The target was pyridoxamine 5'-phosphate oxidase: MDEVLKFLTDNKVFYLATVNGDAPALRPFGFAMKYNNKLYFCTANTKNVYKQLKANPKMQISATSPEGKWLRLNGKAVFNTSKESQEAVLNTMPMLKNMYTVGDPTFETFYIDQADATFYDMQGNSHNVKF

The starting design was an antibody Fv, with heavy (H:) and light (L:) chains each numbered sequentially: VH: EVQLVESGGGLIQPGGSLRLSCVVSGFTISSYKMSWIRQAPGKGLEWVSVILRGGKTYYADSVKGRFTISRDSSQNTLYLQMNSLRAEDTAVYYCARVINGLDAWGQGTLVTVSS VL: DIQMTQSPSPLSASVGDRVTITCQASQDILDDLNWYQQKPGKAPKLLIHDQEPHDAGVPSRFSGSGSGTDFTFTISSLQPEDIATYYCQQSYNNPLTFGGGTKVEIK

A model of the two together, with the target as the first chain:
């Protein structure tokens, strides 16, 4: 988990894929944190990514580094929002306080469950982490 | 159905004060972020202020210190207190609900600051 | 503050033309960009949020695309009722700044 978190945060923007009916949907994300020994993300429950993950929790993340290394992360989204998790998000990325406050009913946090991460380099090497 | 109705605009001299009101129906005002946007005659849209669900407020630099956004949940009403008005504050003022952007707008109320 | 640069302004096109309006952000805003239509004398109307139509009532000829700093709004086949000014707005961080607008006219 820590290696995945470091890769996502070092490379700032990563892409999160969801199932939208019978089609894929993809958007950029810019936040990840470790909270209660899980890899957490955030969104608003008014966004399409939330609605799609609630209908089908299967998700994939991809991210790249400037050196051409890249990550593929599969898993399932589990929404687990509390005032404590919201506060943890805002403490981790204080810029989000410009958009959200603790207790905002639209502010959602979720973690990835059954995570299966593979790291690749440009030489054809890879390694796998599960959590 | 969602409705937002602004009022309180008018003609005022520079240095004066006005309070704009926005009465909302079809939703509870305290459950959403609420914003004021203005548009000077013949010009583009300018974001003015927002109040978050928890009550935290933000302002454009051009109005900071002079304007105050507030709400009254019992009256389902958003307010904009405008002090020390300047000619460049002349605009139509819209209130709007913020969900995935400004999803619902009022009709606007005109504020004219002129001597 | 995040500056939004919108082009072209103004734009003239014929009925049936494909119309393209661009919006550039001064920093990466992920996909947090919205498009509004404003007809003369009316309040703006949200058409596109986060590159998706706001609701089922938005005509299919309107679409948005892009992420990061470069965004495009497209009218696939311009109709007479599409005469309006179109605005982009970033929703990534307060203040939620607008582009300067693009007035679309029929030539």
């Amino acid at each position: 988990m820590d290696e995945v978190l470091k890769f996502l945060t070092d490379n700032k923007v990563f892409y999160l894929a969801t199932v939208n009916g019978d089609a894929p949907a993809l958007r950029p994300f810019g936040f990840a944190m470790k909270y209660n020994n899980k890899l957490y993300f955030c969104t608003a429950n008014t966004k399409n990514v939330y609605k799609q993950l609630k209908a089908n929790p299967k998700m994939q993340i991809s991210a790249t580094s400037p050196e051409g290394k890249w990550l593929r992360l599969n898993g399932k989204a589990v929404f687990n929002t509390s005032k404590e998790s919201q506060e943890a998000v805002l403490n981790t990325m204080p810029m989000l306080k410009n958009m959200y406050t603790v207790g905002d009913p639209t502010f959602e946090t979720f973690y990835i469950d059954q995570a299966d991460a593979t790291f690749y380099d440009m030489q054809g090497n890879s390694h796998n982490v599960k959590f | 159905e969602v409705q937002l109705v602004e009022s309180g605009g008018g003609l005022i001299q520079p240095g004066g004060s006005l309070r704009l009101s926005c009465v909302v129906s079809g939703f509870t005002i305290s459950s959403y972020k609420m914003s004021w946007i203005r548009q000077a005659p013949g010009k583009g849209l300018e974001w003015v202020s927002v109040i978050l669900r928890g009550g935290k407020t933000y302002y454009a630099d051009s109005v900071k210190g002079r304007f105050t956004i507030s709400r009254d949940s019992s009256q389902n009403t958003l307010y904009l207190q405008m002090n020390s008005l300047r000619a460049e504050d002349t605009a139509v003022y819209y209130c709007a609900r913020v969900i995935n952007g400004l999803d619902a707008w009022g009709q606007g109320t005109l504020v004219t600051v002129s001597s | 503050d995040i500056q939004m640069t919108q082009s072209p302004s103004p734009l003239s096109a014929s009925v049936g033309d494909r119309v393209t309006i661009t919006c550039q952000a001064s920093q990466d805003i992920l996909d947090d960009l919205n498009w509004y239509q404003q007809k003369p004398g009316k309040a703006p109307k949200l058409l596109i949020h986060d590159q998706e139509p706001h609701d089922a009532g938005v005509p299919s000829r309107f679409s948005g695309s892009g992420s990061g700093t470069d965004f495009t709004f497209t009218i696939s086949s311009l109709q007479p009722e599409d005469i309006a000014t179109y605005y982009c707005q970033q929703s990534y961080n307060n203040p939620l700044t607008f582009g300067g607008g693009t007035k679309v006219e029929i030539k």

All structures and binding outcomes described here were predicted by computer, and none was measured.

The first mutant combined L:D31N and L:D50N, and the calculation strongly disfavored it against the starting design, which remained the reference. L:Asp31 in CDR-L1 had rested on target Pro28, and L:Asp50 in CDR-L2 had formed a salt bridge with target Lys47. With both acids turned into neutral amides, the antibody could not be placed reliably on the target. Loss of negative charge was a plausible cause, but the pair of changes did not show which position mattered.

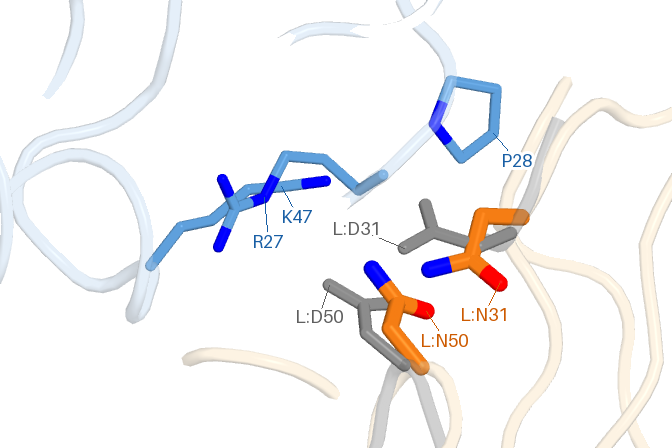
L:D31N and L:D50N are overlaid on the reference pose, with old side chains in gray, new ones in orange and target Arg27, Pro28 and Lys47 in blue. Throughout, dashed lines are the polar contacts of just the one model drawn; the text goes by what most predictions agree on, which may be fewer bonds.

L:Y92F was favored by the calculation and became the reference. This CDR-L3 ring lay against target Met95 both before and after losing its hydroxyl. Either aromatic ring is a reasonable partner for methionine, and the unchanged contact did not explain the gain.

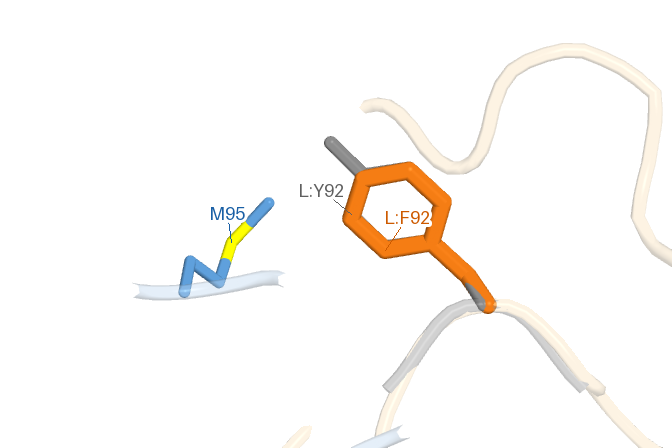
L:Y92F is shown beside target Met95.

Pairing L:D31L with L:L96F gave a heavily disfavored mutant, and neither change was kept. In the reference, L:Asp31 met target Pro28 and L:Leu96 in CDR-L3 met target Met99, whereas the mutant yielded no trustworthy complex. The lost charge or the bulkier ring could have been responsible, and their effects could not be separated.

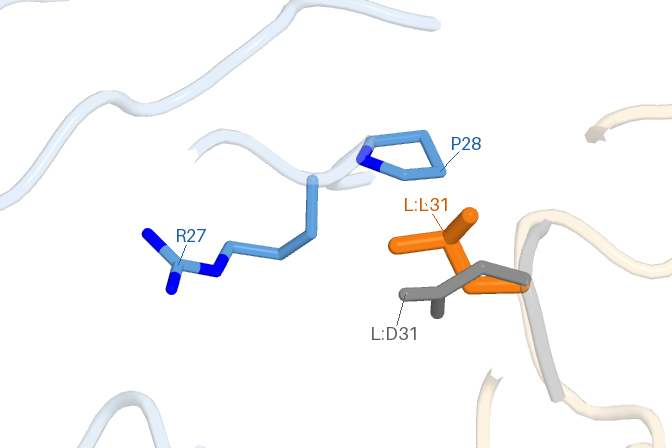
L:D31L is overlaid on the reference pose near target Arg27 and Pro28.

The calculation favored H:R53Y, which was carried forward. In CDR-H2, the arginine had made a salt bridge with target Asp104 and leaned on Pro105. Tyrosine gave up the ion pair but lay along target Gly103, Asp104 and Pro105, while its backbone formed a hydrogen bond with Thr101. H:Tyr58 also gained a hydrogen bond to target Asn98. Broad coverage of this target loop appeared to be worth more than pairing with its charge.

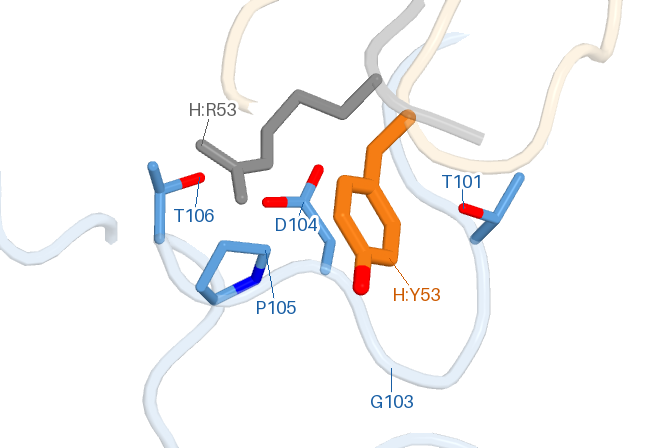
H:R53Y is shown with target Thr101, Gly103, Asp104, Pro105 and Thr106.

Enlarging that ring through H:Y53W made no appreciable difference, so tyrosine stayed. Tryptophan kept the backbone hydrogen bond to target Thr101 and covered the same stretch from Gly103 to Pro105. The loop seemed to accept either aromatic face, with nothing gained from the extra size.

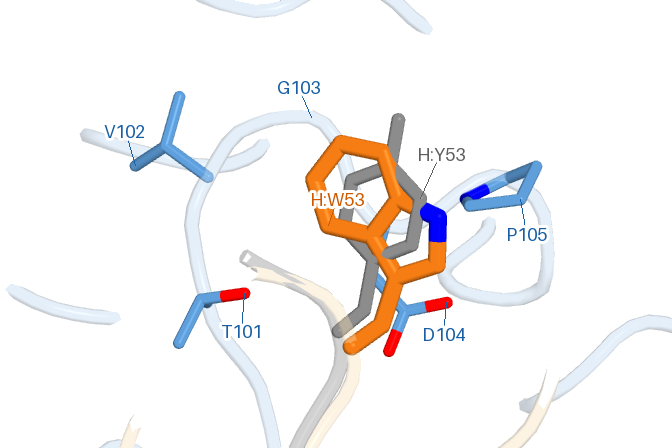
H:Y53W is shown against the target loop from Thr101 to Pro105.

The calculation was indifferent to L:S91G, and the reference kept its serine. Both residues at this CDR-L3 position only grazed target Met99, suggesting that the serine side chain contributed little to the interface.

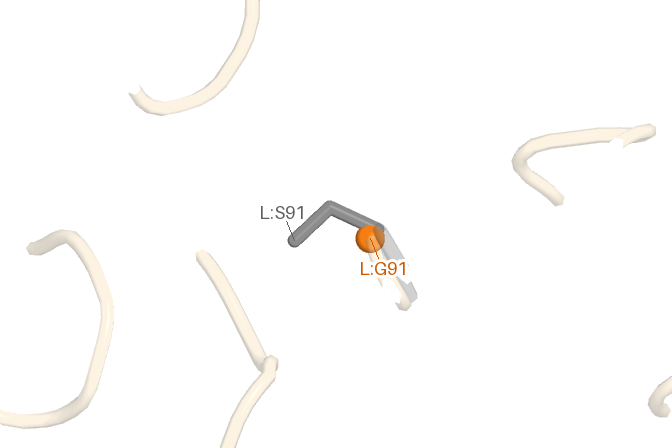
L:S91G is shown with no target residue near enough to be drawn.

A mutant carrying L:Q51V and L:N94L was favored, and both changes entered the reference. Position 51 in CDR-L2 had no consistent target contact with either side chain. In CDR-L3, L:Asn94 had hydrogen-bonded to the backbone of target Asn98, and leucine instead nestled against Asn98 and Met99.

The surroundings shifted too. H:Leu52 gained contact with target Thr101, and the packing of L:Asn93 moved from target Asn98 to Met95. Hydrogen bonds from H:Tyr58 to target Asn98 and from L:Glu52 to target Asn48 were lost. Added nonpolar contact near the methionines was a plausible source of the gain, although neither change was tested alone and an indirect effect of the valine remained possible.

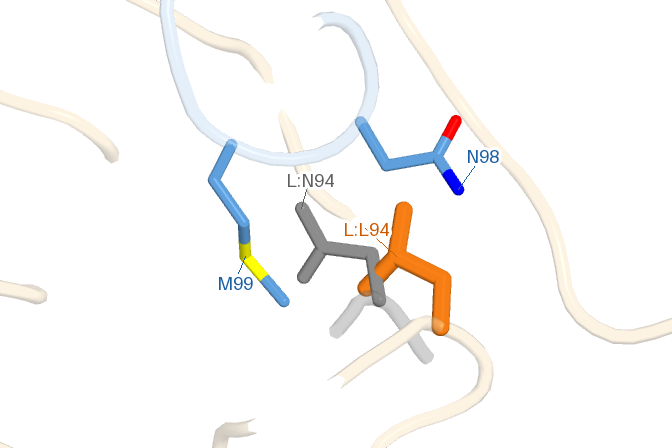
L:N94L is shown with target Asn98 and Met99.

H:N100L was strongly disfavored and was dropped. The CDR-H3 asparagine had sat against target Thr46, hydrogen-bonding to both its backbone and its side chain. Leucine, which is similar in size, preserved the packing but lost those bonds. The polar amide therefore appeared to be what this site needed, and filling the space was not enough.

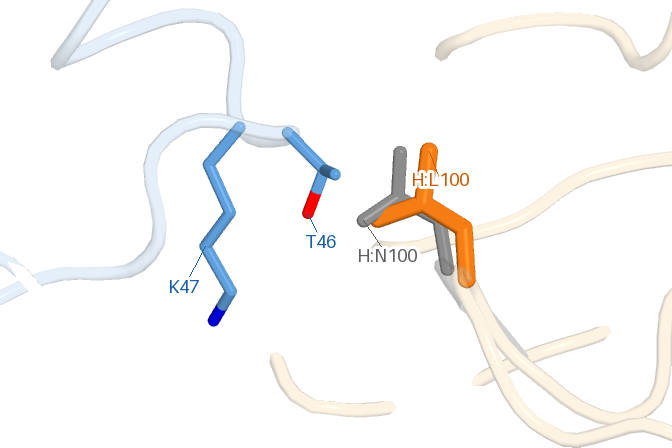
H:N100L is shown beside target Thr46 and Lys47.

With H:Y53Q, the mutant was disfavored and tyrosine was retained. Glutamine made a hydrogen bond to target Asp104, but lost the packing along Gly103 to Pro105 and the backbone bond to Thr101. At target Met99, H:Lys33 gained packing while H:Leu52 lost it. Together with the arginine and tryptophan results, this suggested that the target loop preferred a flat ring to a flexible polar chain reaching for Asp104.

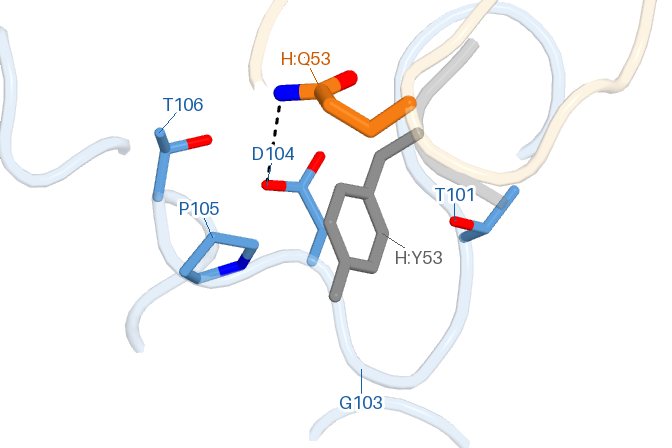
H:Y53Q is shown with target Thr101, Gly103, Asp104, Pro105 and Thr106.

The reversion L:F92Y came out about level with the reference, which kept phenylalanine. Both rings again lay against target Met95. The earlier advantage of phenylalanine thus did not reappear in this background, and the contacts offered no reason why. It would be unsafe to conclude that the hydroxyl was harmful in itself.

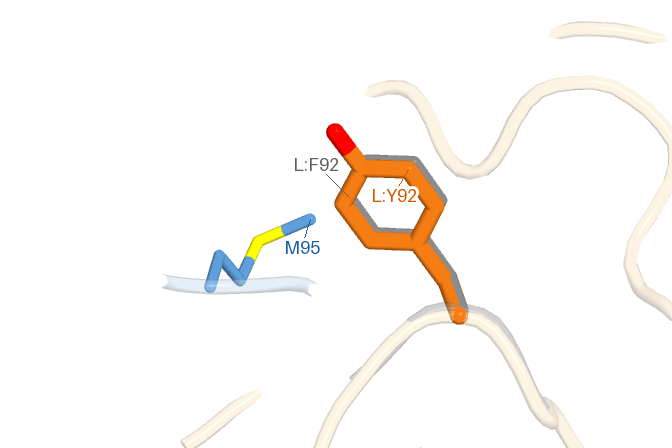
L:F92Y is shown next to target Met95.

The calculation disfavored L:L30S by a wide margin, and leucine stayed. In CDR-L1, L:Leu30 had covered a hydrophobic patch formed by target Val13, Pro28 and Phe29. With serine there, no dependable binding arrangement was predicted. A small polar side chain cannot bury such a surface well, so the leucine probably served as an anchor.

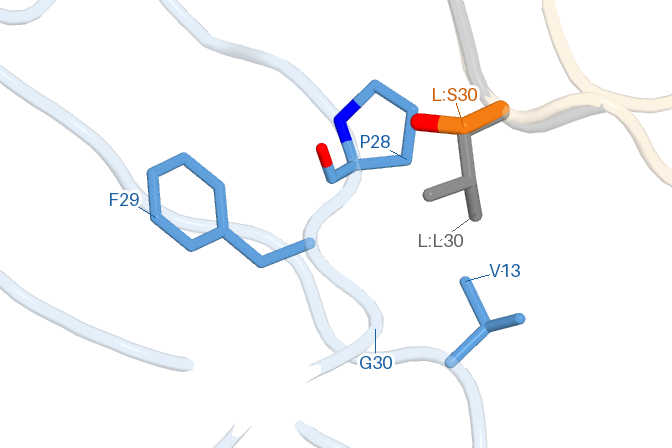
L:L30S is overlaid on the reference pose beside target Val13, Pro28, Phe29 and Gly30.

H:Y58T was neither favored nor disfavored, and it was not adopted. The CDR-H2 tyrosine had hydrogen-bonded to the backbone of target Lys97 and rested on Asn98, while threonine made no lasting contact. However, H:Lys56 picked up a hydrogen bond to the same Lys97 backbone, and H:Lys33 gained packing against target Met99. These replacements may have offset the loss of the ring.

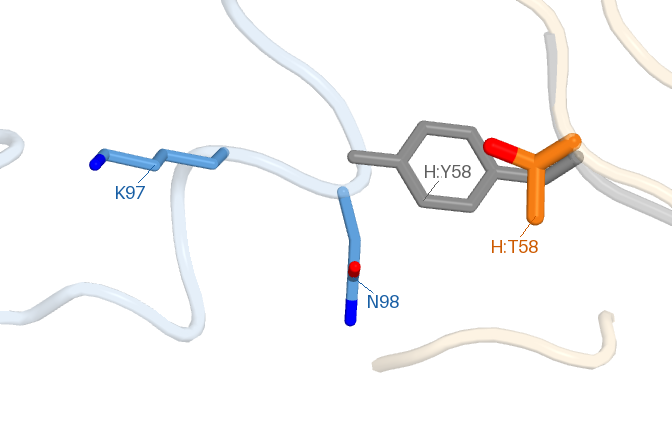
H:Y58T is shown with target Lys97 and Asn98.

On its own, L:D31Y was strongly disfavored, leaving aspartate in place. Tyrosine still lay against target Pro28, but L:Leu30 lost contact with target Phe29, and H:Leu52 with target Thr101. The larger ring may have disturbed how the antibody sat, or the negative charge may have been useful near target Arg27, although no salt bridge was seen there. Every mutant that replaced L:Asp31 had fared far worse, but only this one isolated the position.

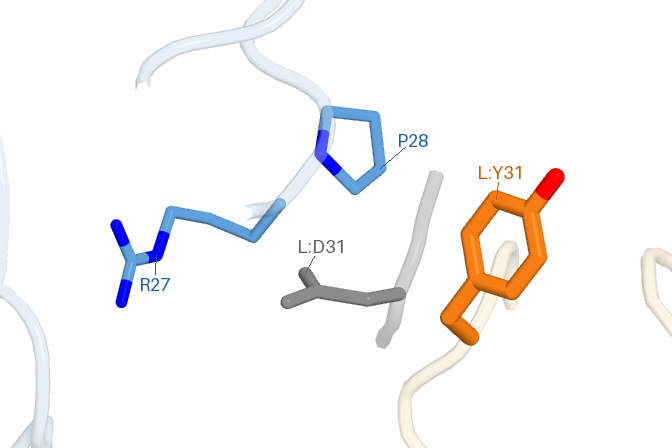
L:D31Y is shown near target Arg27 and Pro28.

L:D32N left the prediction essentially unchanged and was not kept. The CDR-L1 aspartate had formed a salt bridge with target Lys47, which asparagine merely brushed. That bridge seemed dispensable, perhaps because L:Asp50 still paired with the same lysine. L:Leu30 also lost its contact with target Phe29 here, so that loss alone was unlikely to explain the penalty for L:D31Y.

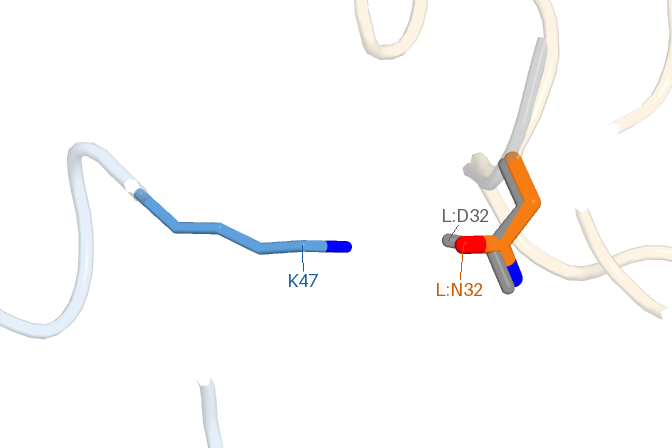
L:D32N is shown beside target Lys47.

Combining L:D32N with L:P53T was also neutral in the calculation, and the reference stood. The salt bridge from position 32 to target Lys47 was again lost, as was the contact between L:Leu30 and target Phe29. In CDR-L2, threonine formed a hydrogen bond with target Asn48, which proline had scarcely reached. Since L:D32N alone had been neutral too, the new bond brought no evident benefit.

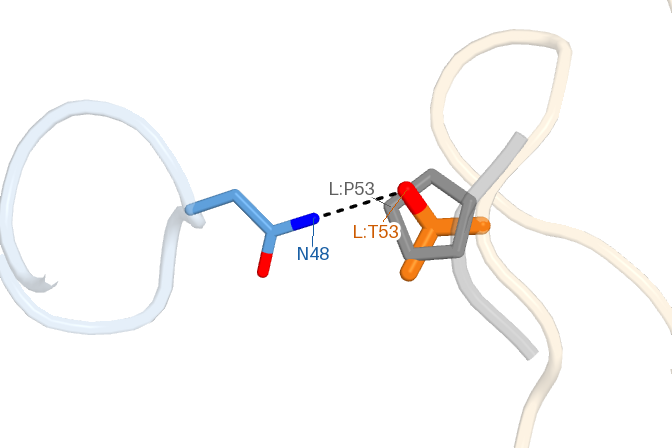
L:P53T is shown with target Asn48.

H:K33N was sharply disfavored by the calculation and was discarded. The CDR-H1 lysine had donated a hydrogen bond to the backbone of target Met99, and the mutant could not be positioned on the target with any certainty. Asparagine may have been too short to reach that backbone, though the loss of positive charge could also have mattered.

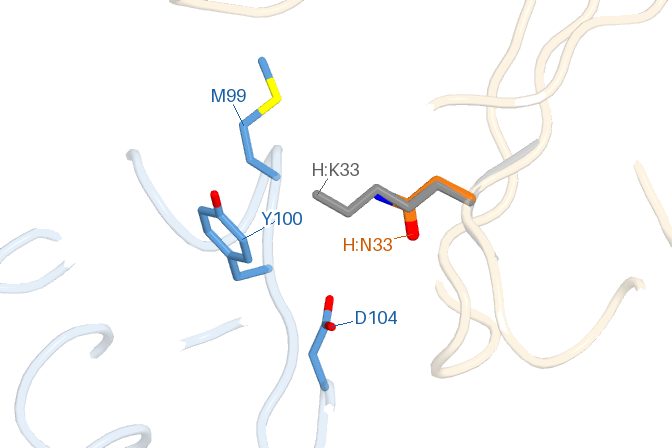
H:K33N is overlaid on the reference pose near target Met99, Tyr100 and Asp104.

The best design overall carried H:R53Y, L:Q51V, L:Y92F and L:N94L. The calculation favored it strongly over the start and predicted its interface with confidence.

Its sequence was: VH: EVQLVESGGGLIQPGGSLRLSCVVSGFTISSYKMSWIRQAPGKGLEWVSVILYGGKTYYADSVKGRFTISRDSSQNTLYLQMNSLRAEDTAVYYCARVINGLDAWGQGTLVTVSS VL: DIQMTQSPSPLSASVGDRVTITCQASQDILDDLNWYQQKPGKAPKLLIHDVEPHDAGVPSRFSGSGSGTDFTFTISSLQPEDIATYYCQQSFNLPLTFGGGTKVEIK

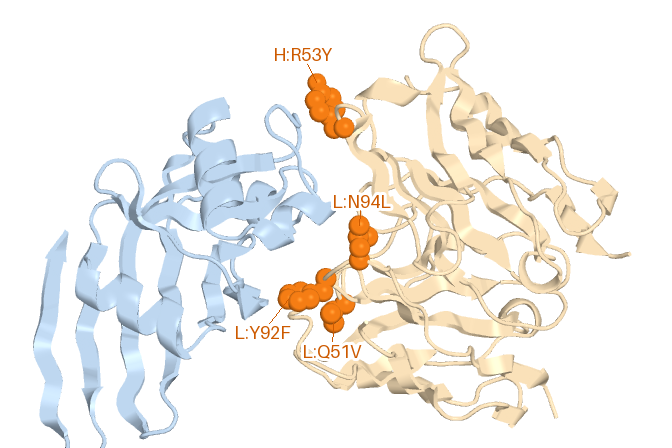
The whole final complex is shown with the target in pale blue, the binder in pale orange and the side chains that differ from the start as orange spheres.

Against this target, the predictions favored a binder that joined hydrophobic coverage to well-placed hydrogen bonds. The clearest requirements were the nonpolar L:Leu30 on target Val13, Pro28 and Phe29, the small acidic L:Asp31 beside Pro28, the amide of H:Asn100 at Thr46, and the long basic H:Lys33 reaching the Met99 backbone. An aromatic residue at H:53, either tyrosine or tryptophan, suited the target loop from Gly103 to Pro105. Around target Met95 and Met99, the favored arrangement had a ring at L:92 and leucine at L:94, the latter supported only together with L:Q51V.

The predictions argued against a small polar residue at L:30, a bulky ring at L:31, a nonpolar substitute at H:100, a short neutral one at H:33, and flexible polar chains at H:53. Keeping L:Asp50 opposite target Lys47 looked prudent, although it was never changed alone. L:Asp32, L:Pro53, L:Ser91 and H:Tyr58 tolerated the changes tried, but none of those improved predicted binding.